Designing a minibinder for a Rieske (2Fe-2S) protein

Target, a Rieske (2Fe-2S) protein: MIEVCKVEEVEHGGGKVVKVKGVEVGIFNIDGEFYALLNSCCHQRGPVCTGDIRKRVGGDVPPLGKLPEEYFTEDYVVICPWHGWAYDIKTGKHAGDPDIRIPTYKVVVEEQTVYLDV

Starting binder: GLNLTPEQEKDYFRTIQLFDIIYFNYKKEGIEFTKENSHKLFHKLYKYTTDEMIDEVYNRIRQ

The predicted pose of the binder on its target:
């Protein structure tokens, strides 16, 4: 495990990009729980973890010309600033295609310090 | 960028996420999700979404 930041460096609902062993990783604080994603969008390697953090919404895929049934979740996405690809912060999965996934890392918080398993 | 009101900003980020869901799944099925389709869908779905917001998402996601 490698120390990467202090808990107070990442506000609730926020994120921070750190560099560990030559890898850029986004650290996210969601309601006091910490998550870590590789800072490389599956599309064109954009800096996904610098993107906006928003509450995740879901919906079915409607037939053409019909409306989806939208629903809200307790989860959050980060939205890549380059092309708008949204990824679930807990799982790294793309909102529209779950076969598209950003690598995640194990996070341990101990005594106000955030550690990564990289 | 877009100069959005708080209501528009909320609907913009919902538009991005649902656009990701619909576009990628239609693409898998060989269904074209046109700009015109997107205007009809998102104006019915979200009150504060504008054509400029929808087109910004449409153009970015397709690159």
């Amino acid at each position: 495990m490698i120390e990467v930041c202090k808990v107070e460096e990442v506000e609730h609902g926020g994120g921070k990009v750190v560099k560990v062993k030559g890898v850029e990783v986004g650290i996210f604080n969601i309601d006091g729980e910490f998550y870590a994603l590789l800072n490389s969008c599956c599309h064109q390697r954009g800096p996904v973890c610098t993107g906006d953090i928003r509450k995740r919404v879901g919906g079915d895929v409607p037939p053409l010309g019909k409306l989806p049934e939208e629903y809200f979740t307790e989860d959050y996405v980060v939205i890549c600033p380059w092309h708008g690809w949204a990824y679930d912060i807990k799982t790294g999965k793309h909102a529209g295609d779950p076969d598209i996934r950003i690598p995640t890392y194990k996070v341990v918080v101990e005594e106000q310090t955030v550690y990564l398993d990289v | 960028g877009l100069n959005l009101t708080p209501e528009q900003e909320k609907d913009y980020f919902r538009t991005i996420q649902l656009f990701d869901i619909i576009y990628f799944n239609y693409k898998k099925e060989g269904i074209e999700f046109t700009k015109e389709n997107s205007h009809k869908l998102f104006h019915k779905l979200y009150k504060y979404t504008t054509d400029e917001m929808i087109d910004e998402v449409y153009n970015r996601i397709r690159q």

Every structure and binding effect described here is computed, not measured.

1. The binder with arginine in place of Glu32 is expected to bind about as avidly as the starting design, which remains the incumbent. Either side chain at this loop position only grazes the target's Leu64, so reversing the charge probably has little to disturb.

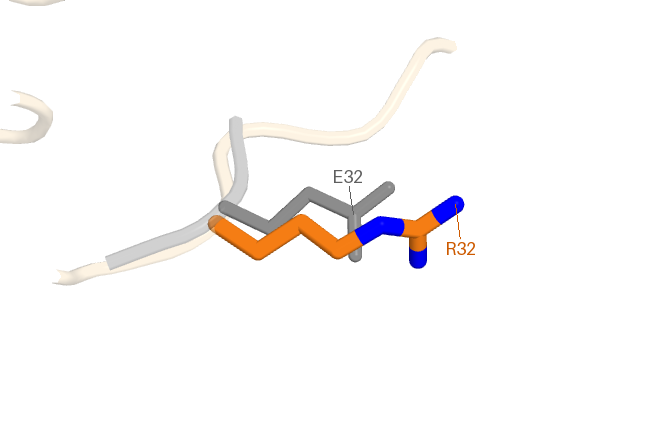
Arginine in place of Glu32, with the old side chain gray and the new one orange; target residues, blue in these close-ups, are too distant to appear here. Dashes in these pictures mark polar contacts in a single prediction; only those that persist from model to model count as bonds in the text.

2. The model says leucine in place of Lys44 weakens the interface. Both residues rest against the target's Leu67, but the binder's first helix loses contact with target Phe72, Val77 and Ile79. The local contacts do not explain this, and Lys44 stays.

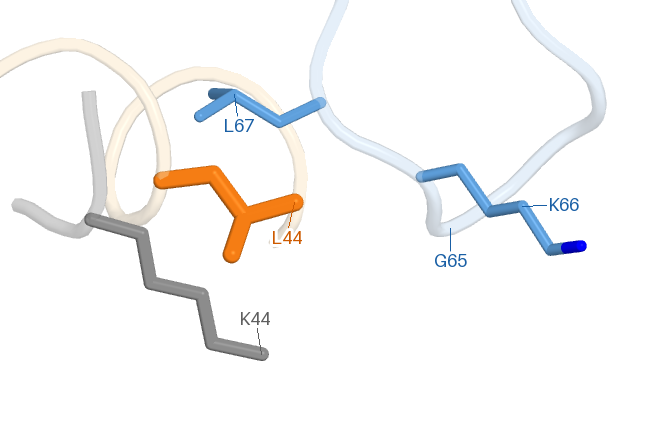
Leucine in place of Lys44, with target Gly65, Lys66 and Leu67.

3. Tryptophan in place of Phe24 is predicted to impair binding. The phenyl ring lies against the target's Trp85, His94 and Ile100, whereas the indole keeps only Trp85. The larger ring seems unable to settle into the same space, and the edit is dropped.

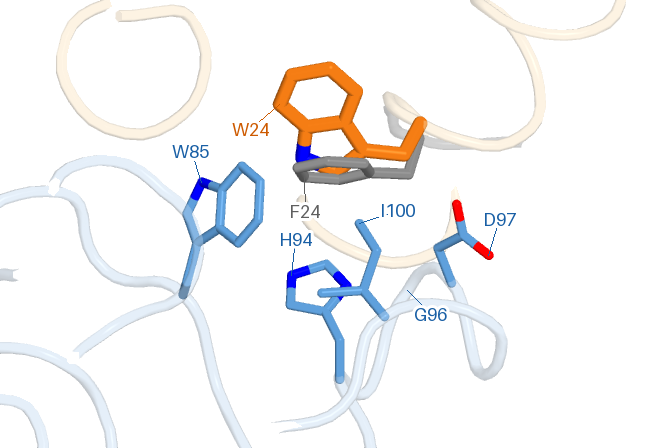
Tryptophan in place of Phe24, with target Trp85, His94 and Ile100.

4. With lysine in place of Phe13 and asparagine in place of Lys28, the thing to know is that the predicted interaction is far weaker. In the incumbent, Phe13 covers the target's Asp52, Arg54 and Ile79, and Lys28 forms a salt bridge with target Asp97. The edited binder cannot be placed reliably, so there are no new contacts to read, and the loss cannot be divided between the edits.

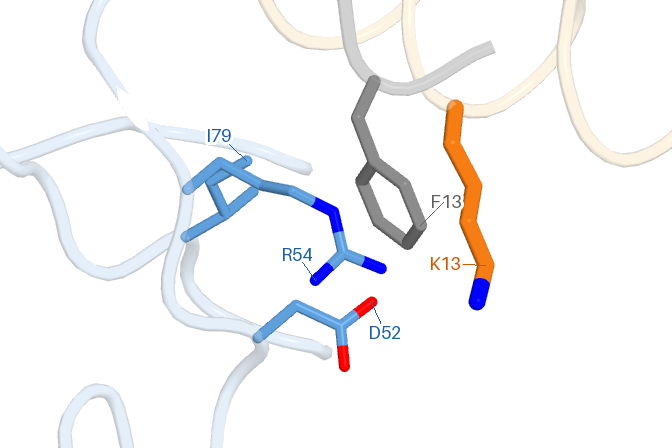
Lysine in place of Phe13, with target Asp52, Arg54 and Ile79.

5. Per the model, histidine in place of Leu18 with asparagine in place of Lys28 probably impairs recognition severely. His18 keeps the leucine's contacts with target Val57 and Glu70 and adds Pro68. Asn28 reaches target Asp97, but with a neutral hydrogen bond where there was a salt bridge. The lost charge pairing may matter, as may a polar ring beside a valine; neither edit is kept.

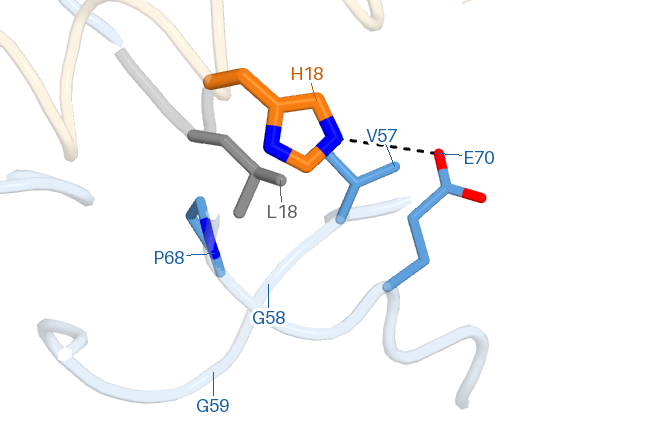
Histidine in place of Leu18, with target Val57, Pro68 and Glu70.

6. Should the binder carry methionine in place of Lys28 and aspartate in place of Lys44, its predicted affinity falls steeply. Met28 cannot form the salt bridge and merely brushes target Gly96 and Asp97, while the short Asp44 loses target Leu67. Every design lacking Lys28 so far fares badly, which suggests that its charge matters, though each includes a second edit.

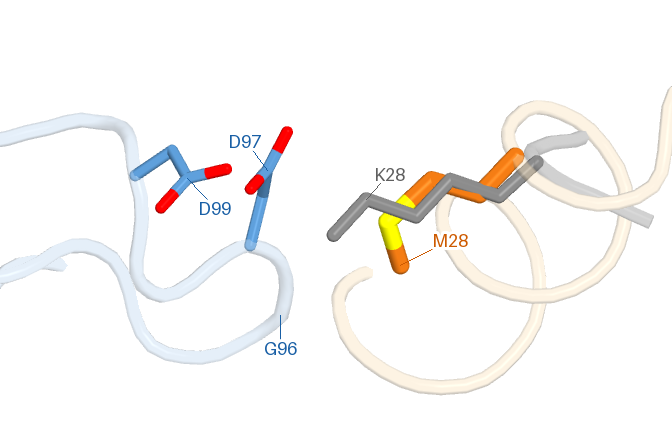
Methionine in place of Lys28, with target Gly96, Asp97 and Asp99.

7. The binder with tyrosine in place of Asp20 and valine in place of Asn25 is expected to bind less avidly than the incumbent. Tyr20 gives up a hydrogen bond to the backbone of target Ala86 and forms others with Trp85 and the His83 backbone. Val25 still touches target Val61, but its hydrocarbon side chain cannot replace the asparagine's bond to the Gly96 backbone. The new contacts apparently fail to make up for the old.

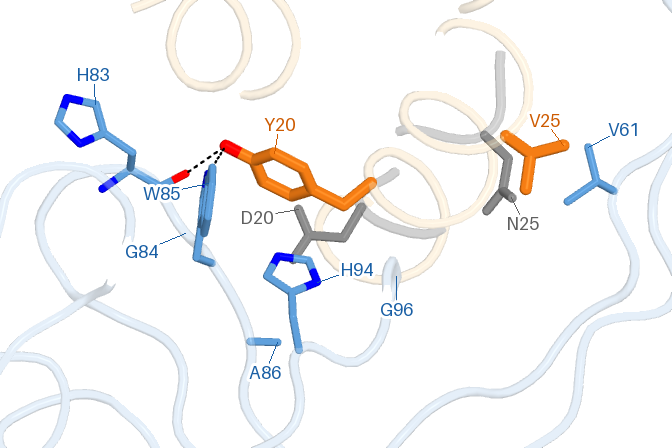
Tyrosine in place of Asp20 and valine in place of Asn25, with target Val61, Trp85, Ala86 and Gly96.

8. The model says glycine in place of Glu32 with lysine in place of Ile61 leaves the interface about as strong. Position 32 remains peripheral. Lys61 gains a hydrogen bond to the backbone of target Gly84, but the binder's Gln63 loses its bond to target His83. These changes may cancel, and the incumbent stands.

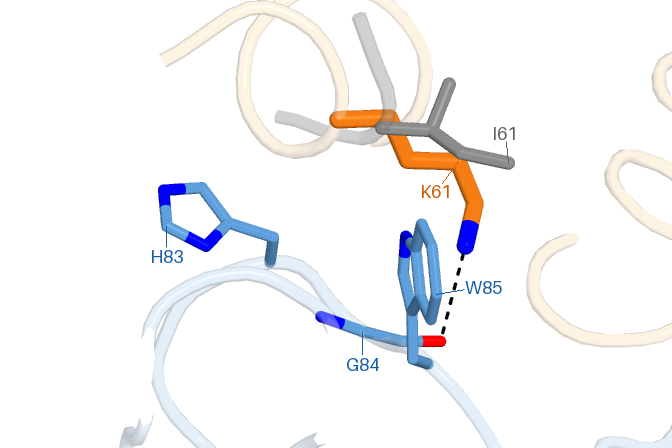
Lysine in place of Ile61, with target His83, Gly84 and Trp85.

9. Glutamate in place of Arg14 with valine in place of Ile21 is predicted to impair binding greatly. Arg14 pairs with the target's Glu70 and leans on Phe72; glutamate puts a negative charge beside that same acid. Valine, one carbon shorter than isoleucine, loses close contact with target Gly58, Ala95 and Gly96. Repulsion and looser packing could both contribute.

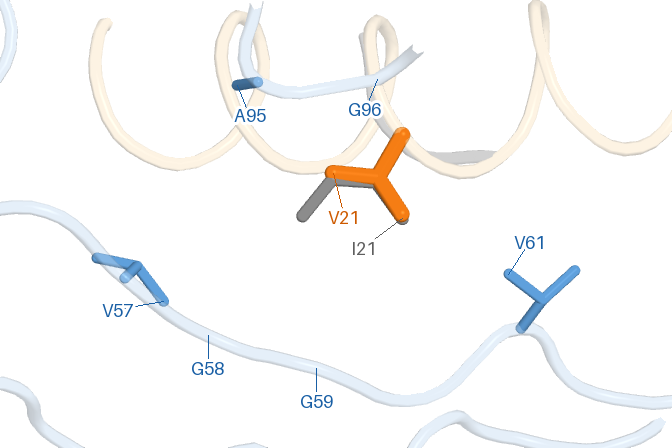
Valine in place of Ile21, with target Gly58, Ala95 and Gly96.

10. What matters about isoleucine in place of Phe13 with phenylalanine in place of Tyr26 is that the modelled interaction weakens sharply. Ile13 retains target Arg54 and Ile79 but misses Asp52. Phe26, lacking the hydroxyl, loses the hydrogen bonds to the backbone of target Pro62, Pro63 and Leu64. Both edits look conservative, yet each removes specific contacts.

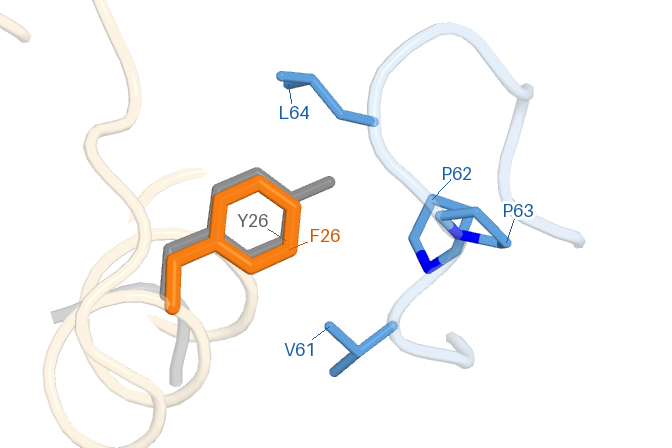
Phenylalanine in place of Tyr26, with target Val61, Pro62, Pro63 and Leu64.

11. Per the model, isoleucine in place of Lys44 probably impairs recognition. It touches target Gly65 as well as Leu67, yet the first helix again loses target Phe72 and Ile79. With leucine also unfavorable, lysine's charge or flexibility may be useful here, although it shows no salt bridge.

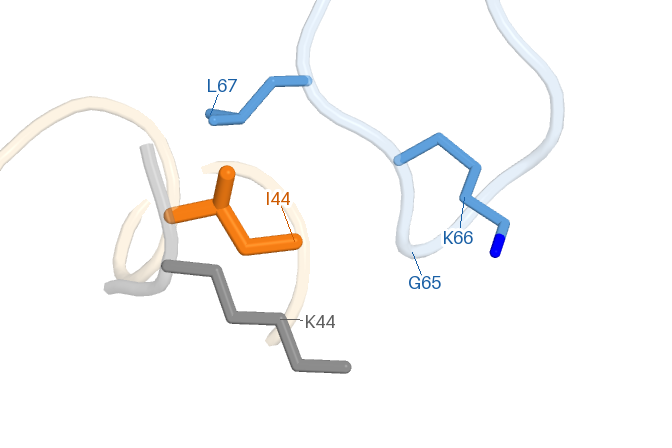
Isoleucine in place of Lys44, with the old binder laid onto the new pose, beside target Gly65, Lys66 and Leu67.

12. Should the binder carry glycine in place of Phe13, its affinity is expected to fall. Without the ring, contact with target Asp52 and Ile79 disappears and Arg54 is only grazed. The binder's Glu9 forms a salt bridge with that arginine, apparently too little compensation. Glycine also tends to destabilize helices, and Phe13 stays.

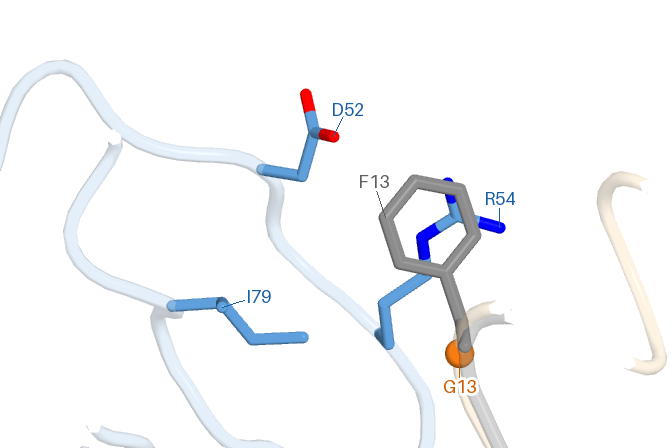
Glycine in place of Phe13, with target Asp52, Arg54 and Ile79.

13. The binder with glutamate in place of Asn37 and methionine in place of Leu41 is expected to bind more avidly than the incumbent. Glu37 keeps the contact with target Leu64, while the longer, flexible Met41 spans Leu67 as well as Pro68. The binder's Ile22 and Ile31 also gain contacts, with target Pro68 and Leu64 respectively. Fuller coverage of this hydrophobic loop is a plausible cause, though neither edit is tested alone. Both enter the new incumbent.

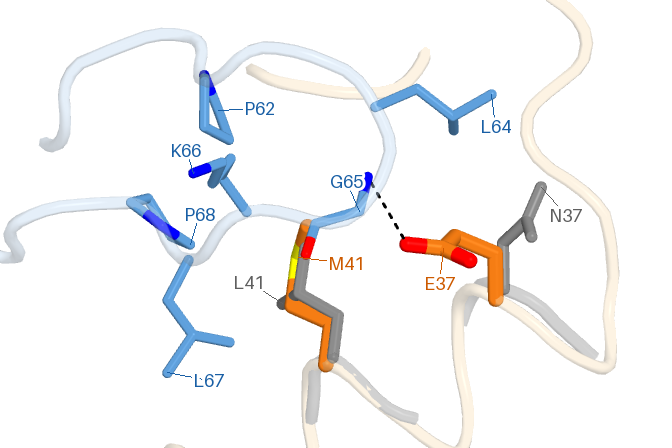
Glutamate in place of Asn37 and methionine in place of Leu41, with target Leu64, Leu67 and Pro68.

14. The model says aspartate in place of Glu32 with alanine in place of Thr49 strengthens the interface. Asp32 only skims target Leu64, and neither residue at position 49 makes lasting contact, so local contacts offer no explanation. Farther away, the binder's Arg60 and Ile61 settle against target Gly84. Both edits are carried forward.

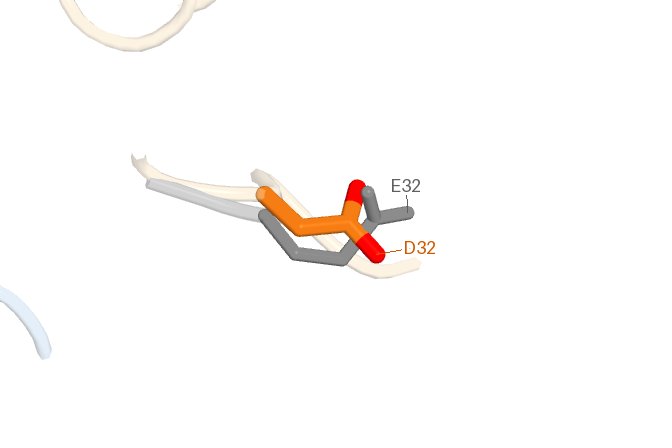
Aspartate in place of Glu32, with no target residue near enough to draw.

15. Asparagine in place of Asp20 is predicted to improve binding. It keeps the hydrogen bond to the backbone of target Ala86, adds bonds to His94 and the Gly84 backbone, and nestles against Trp85. An amide can donate hydrogen bonds as well as accept them, and is cheaper to bury than a charged carboxylate, which likely suits this backbone-lined spot. This design becomes the incumbent.

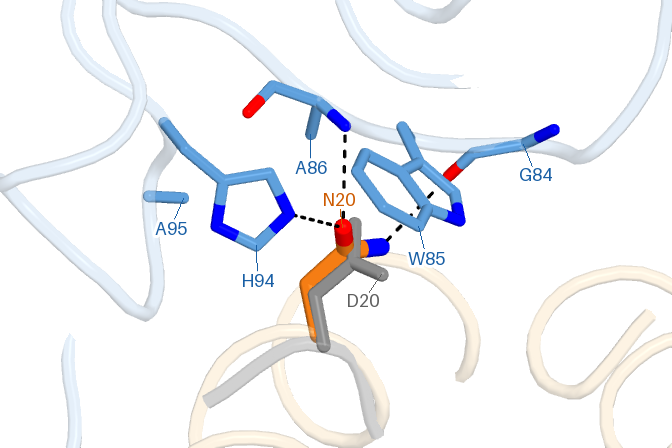
Asparagine in place of Asp20, with target Gly84, Trp85, Ala86 and His94.

16. The thing to know about phenylalanine in place of Ile21 with tyrosine in place of Phe24 is that the predicted interaction weakens greatly. Phe21 leaves target Gly58 for Gly59, Asp60, Val61 and Gly96. Tyr24 hydrogen-bonds to target Trp85 but loses His94, Gly96, Asp97 and Ile100, echoing the earlier tryptophan. The binder's Arg14 also loses its salt bridge, so the added bulk may displace the helix. Neither edit is kept.

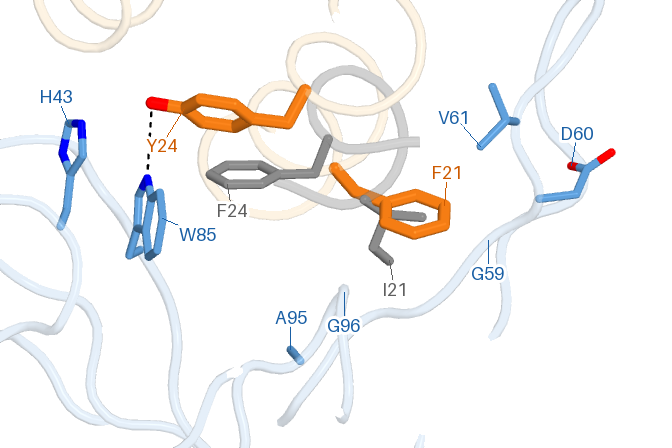
Phenylalanine in place of Ile21 and tyrosine in place of Phe24, with target Gly59, Val61, Trp85 and Gly96.

17. Per the model, tyrosine in place of Phe13 with histidine in place of Gln63 probably leaves recognition intact. Tyr13 preserves the ring's contacts with target Asp52, Arg54 and Ile79 and adds hydrogen bonds to the first two. His63 bonds to target His83 as glutamine does. The extra bonds bring no evident gain, perhaps because they only replace bonds to water, and the incumbent stands.

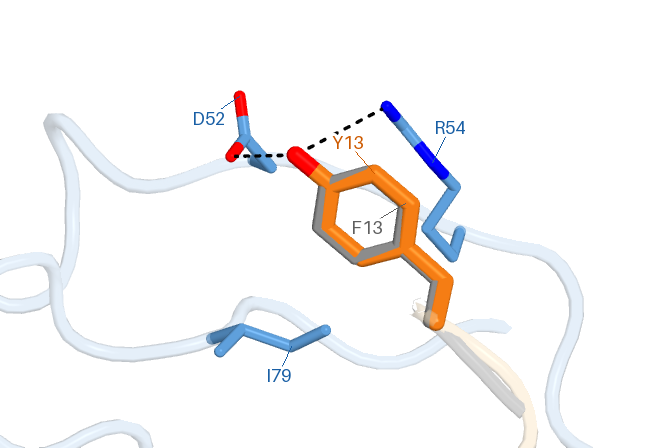
Tyrosine in place of Phe13, with target Asp52, Arg54 and Ile79.

18. Should the binder carry arginine in place of Tyr26 and isoleucine in place of Leu45, its predicted affinity holds about steady. Arg26 keeps a hydrogen bond to the backbone of target Pro62 but loses the tyrosine's other contacts. Ile45 adds target Leu67 to Pro68, and the binder's Lys28 gains a salt bridge with target Asp99. Gains may offset losses, and the incumbent is unchanged.

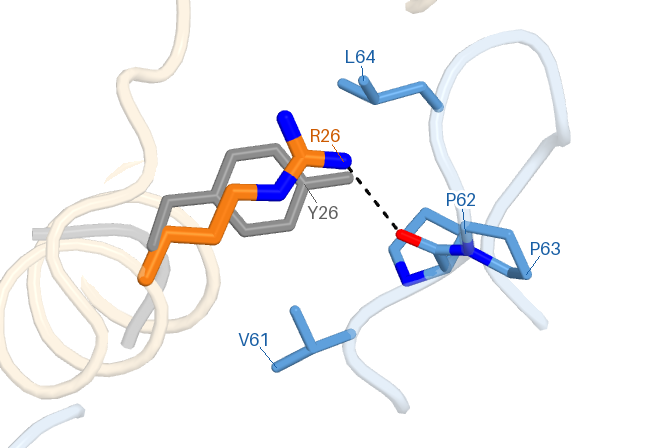
Arginine in place of Tyr26, with target Val61, Pro62, Pro63 and Leu64.

The best design overall is design 15, which carries Asn20, Asp32, Glu37, Met41 and Ala49 and is predicted to bind far better than the start.

Final binder: GLNLTPEQEKDYFRTIQLFNIIYFNYKKEGIDFTKEESHKMFHKLYKYATDEMIDEVYNRIRQ

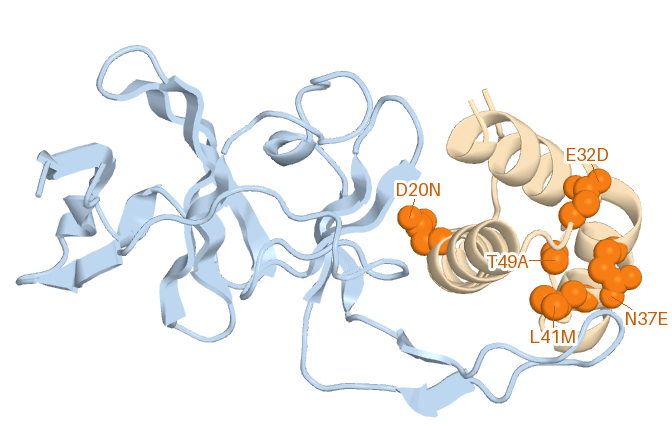
The final complex, with the target pale blue, the binder pale orange and the side chains that differ from the start as orange spheres.

The predictions favor a binder whose first helix carries most of the interface. They favor an aromatic ring at position 13 over target Arg54 and Ile79, asparagine at 20 against the backbone around target Gly84 and Ala86, and phenylalanine at 24 between target Trp85, His94 and Ile100. Paired edits give less certain support for Arg14 and Lys28 opposite target Glu70 and Asp97, for isoleucine at 21, and for side chains at 25 and 26 that hydrogen-bond to the target's backbone.

On the second helix, the predictions favor Glu37 and Met41 together along the target's Leu64 to Pro68 loop, with lysine kept at 44. Position 32 tolerates varied side chains. The changes to avoid are larger rings at 24, hydrophobic replacements at 44, loss of the ring at 13 and, probably, removal or reversal of the positive charges facing the target's acids.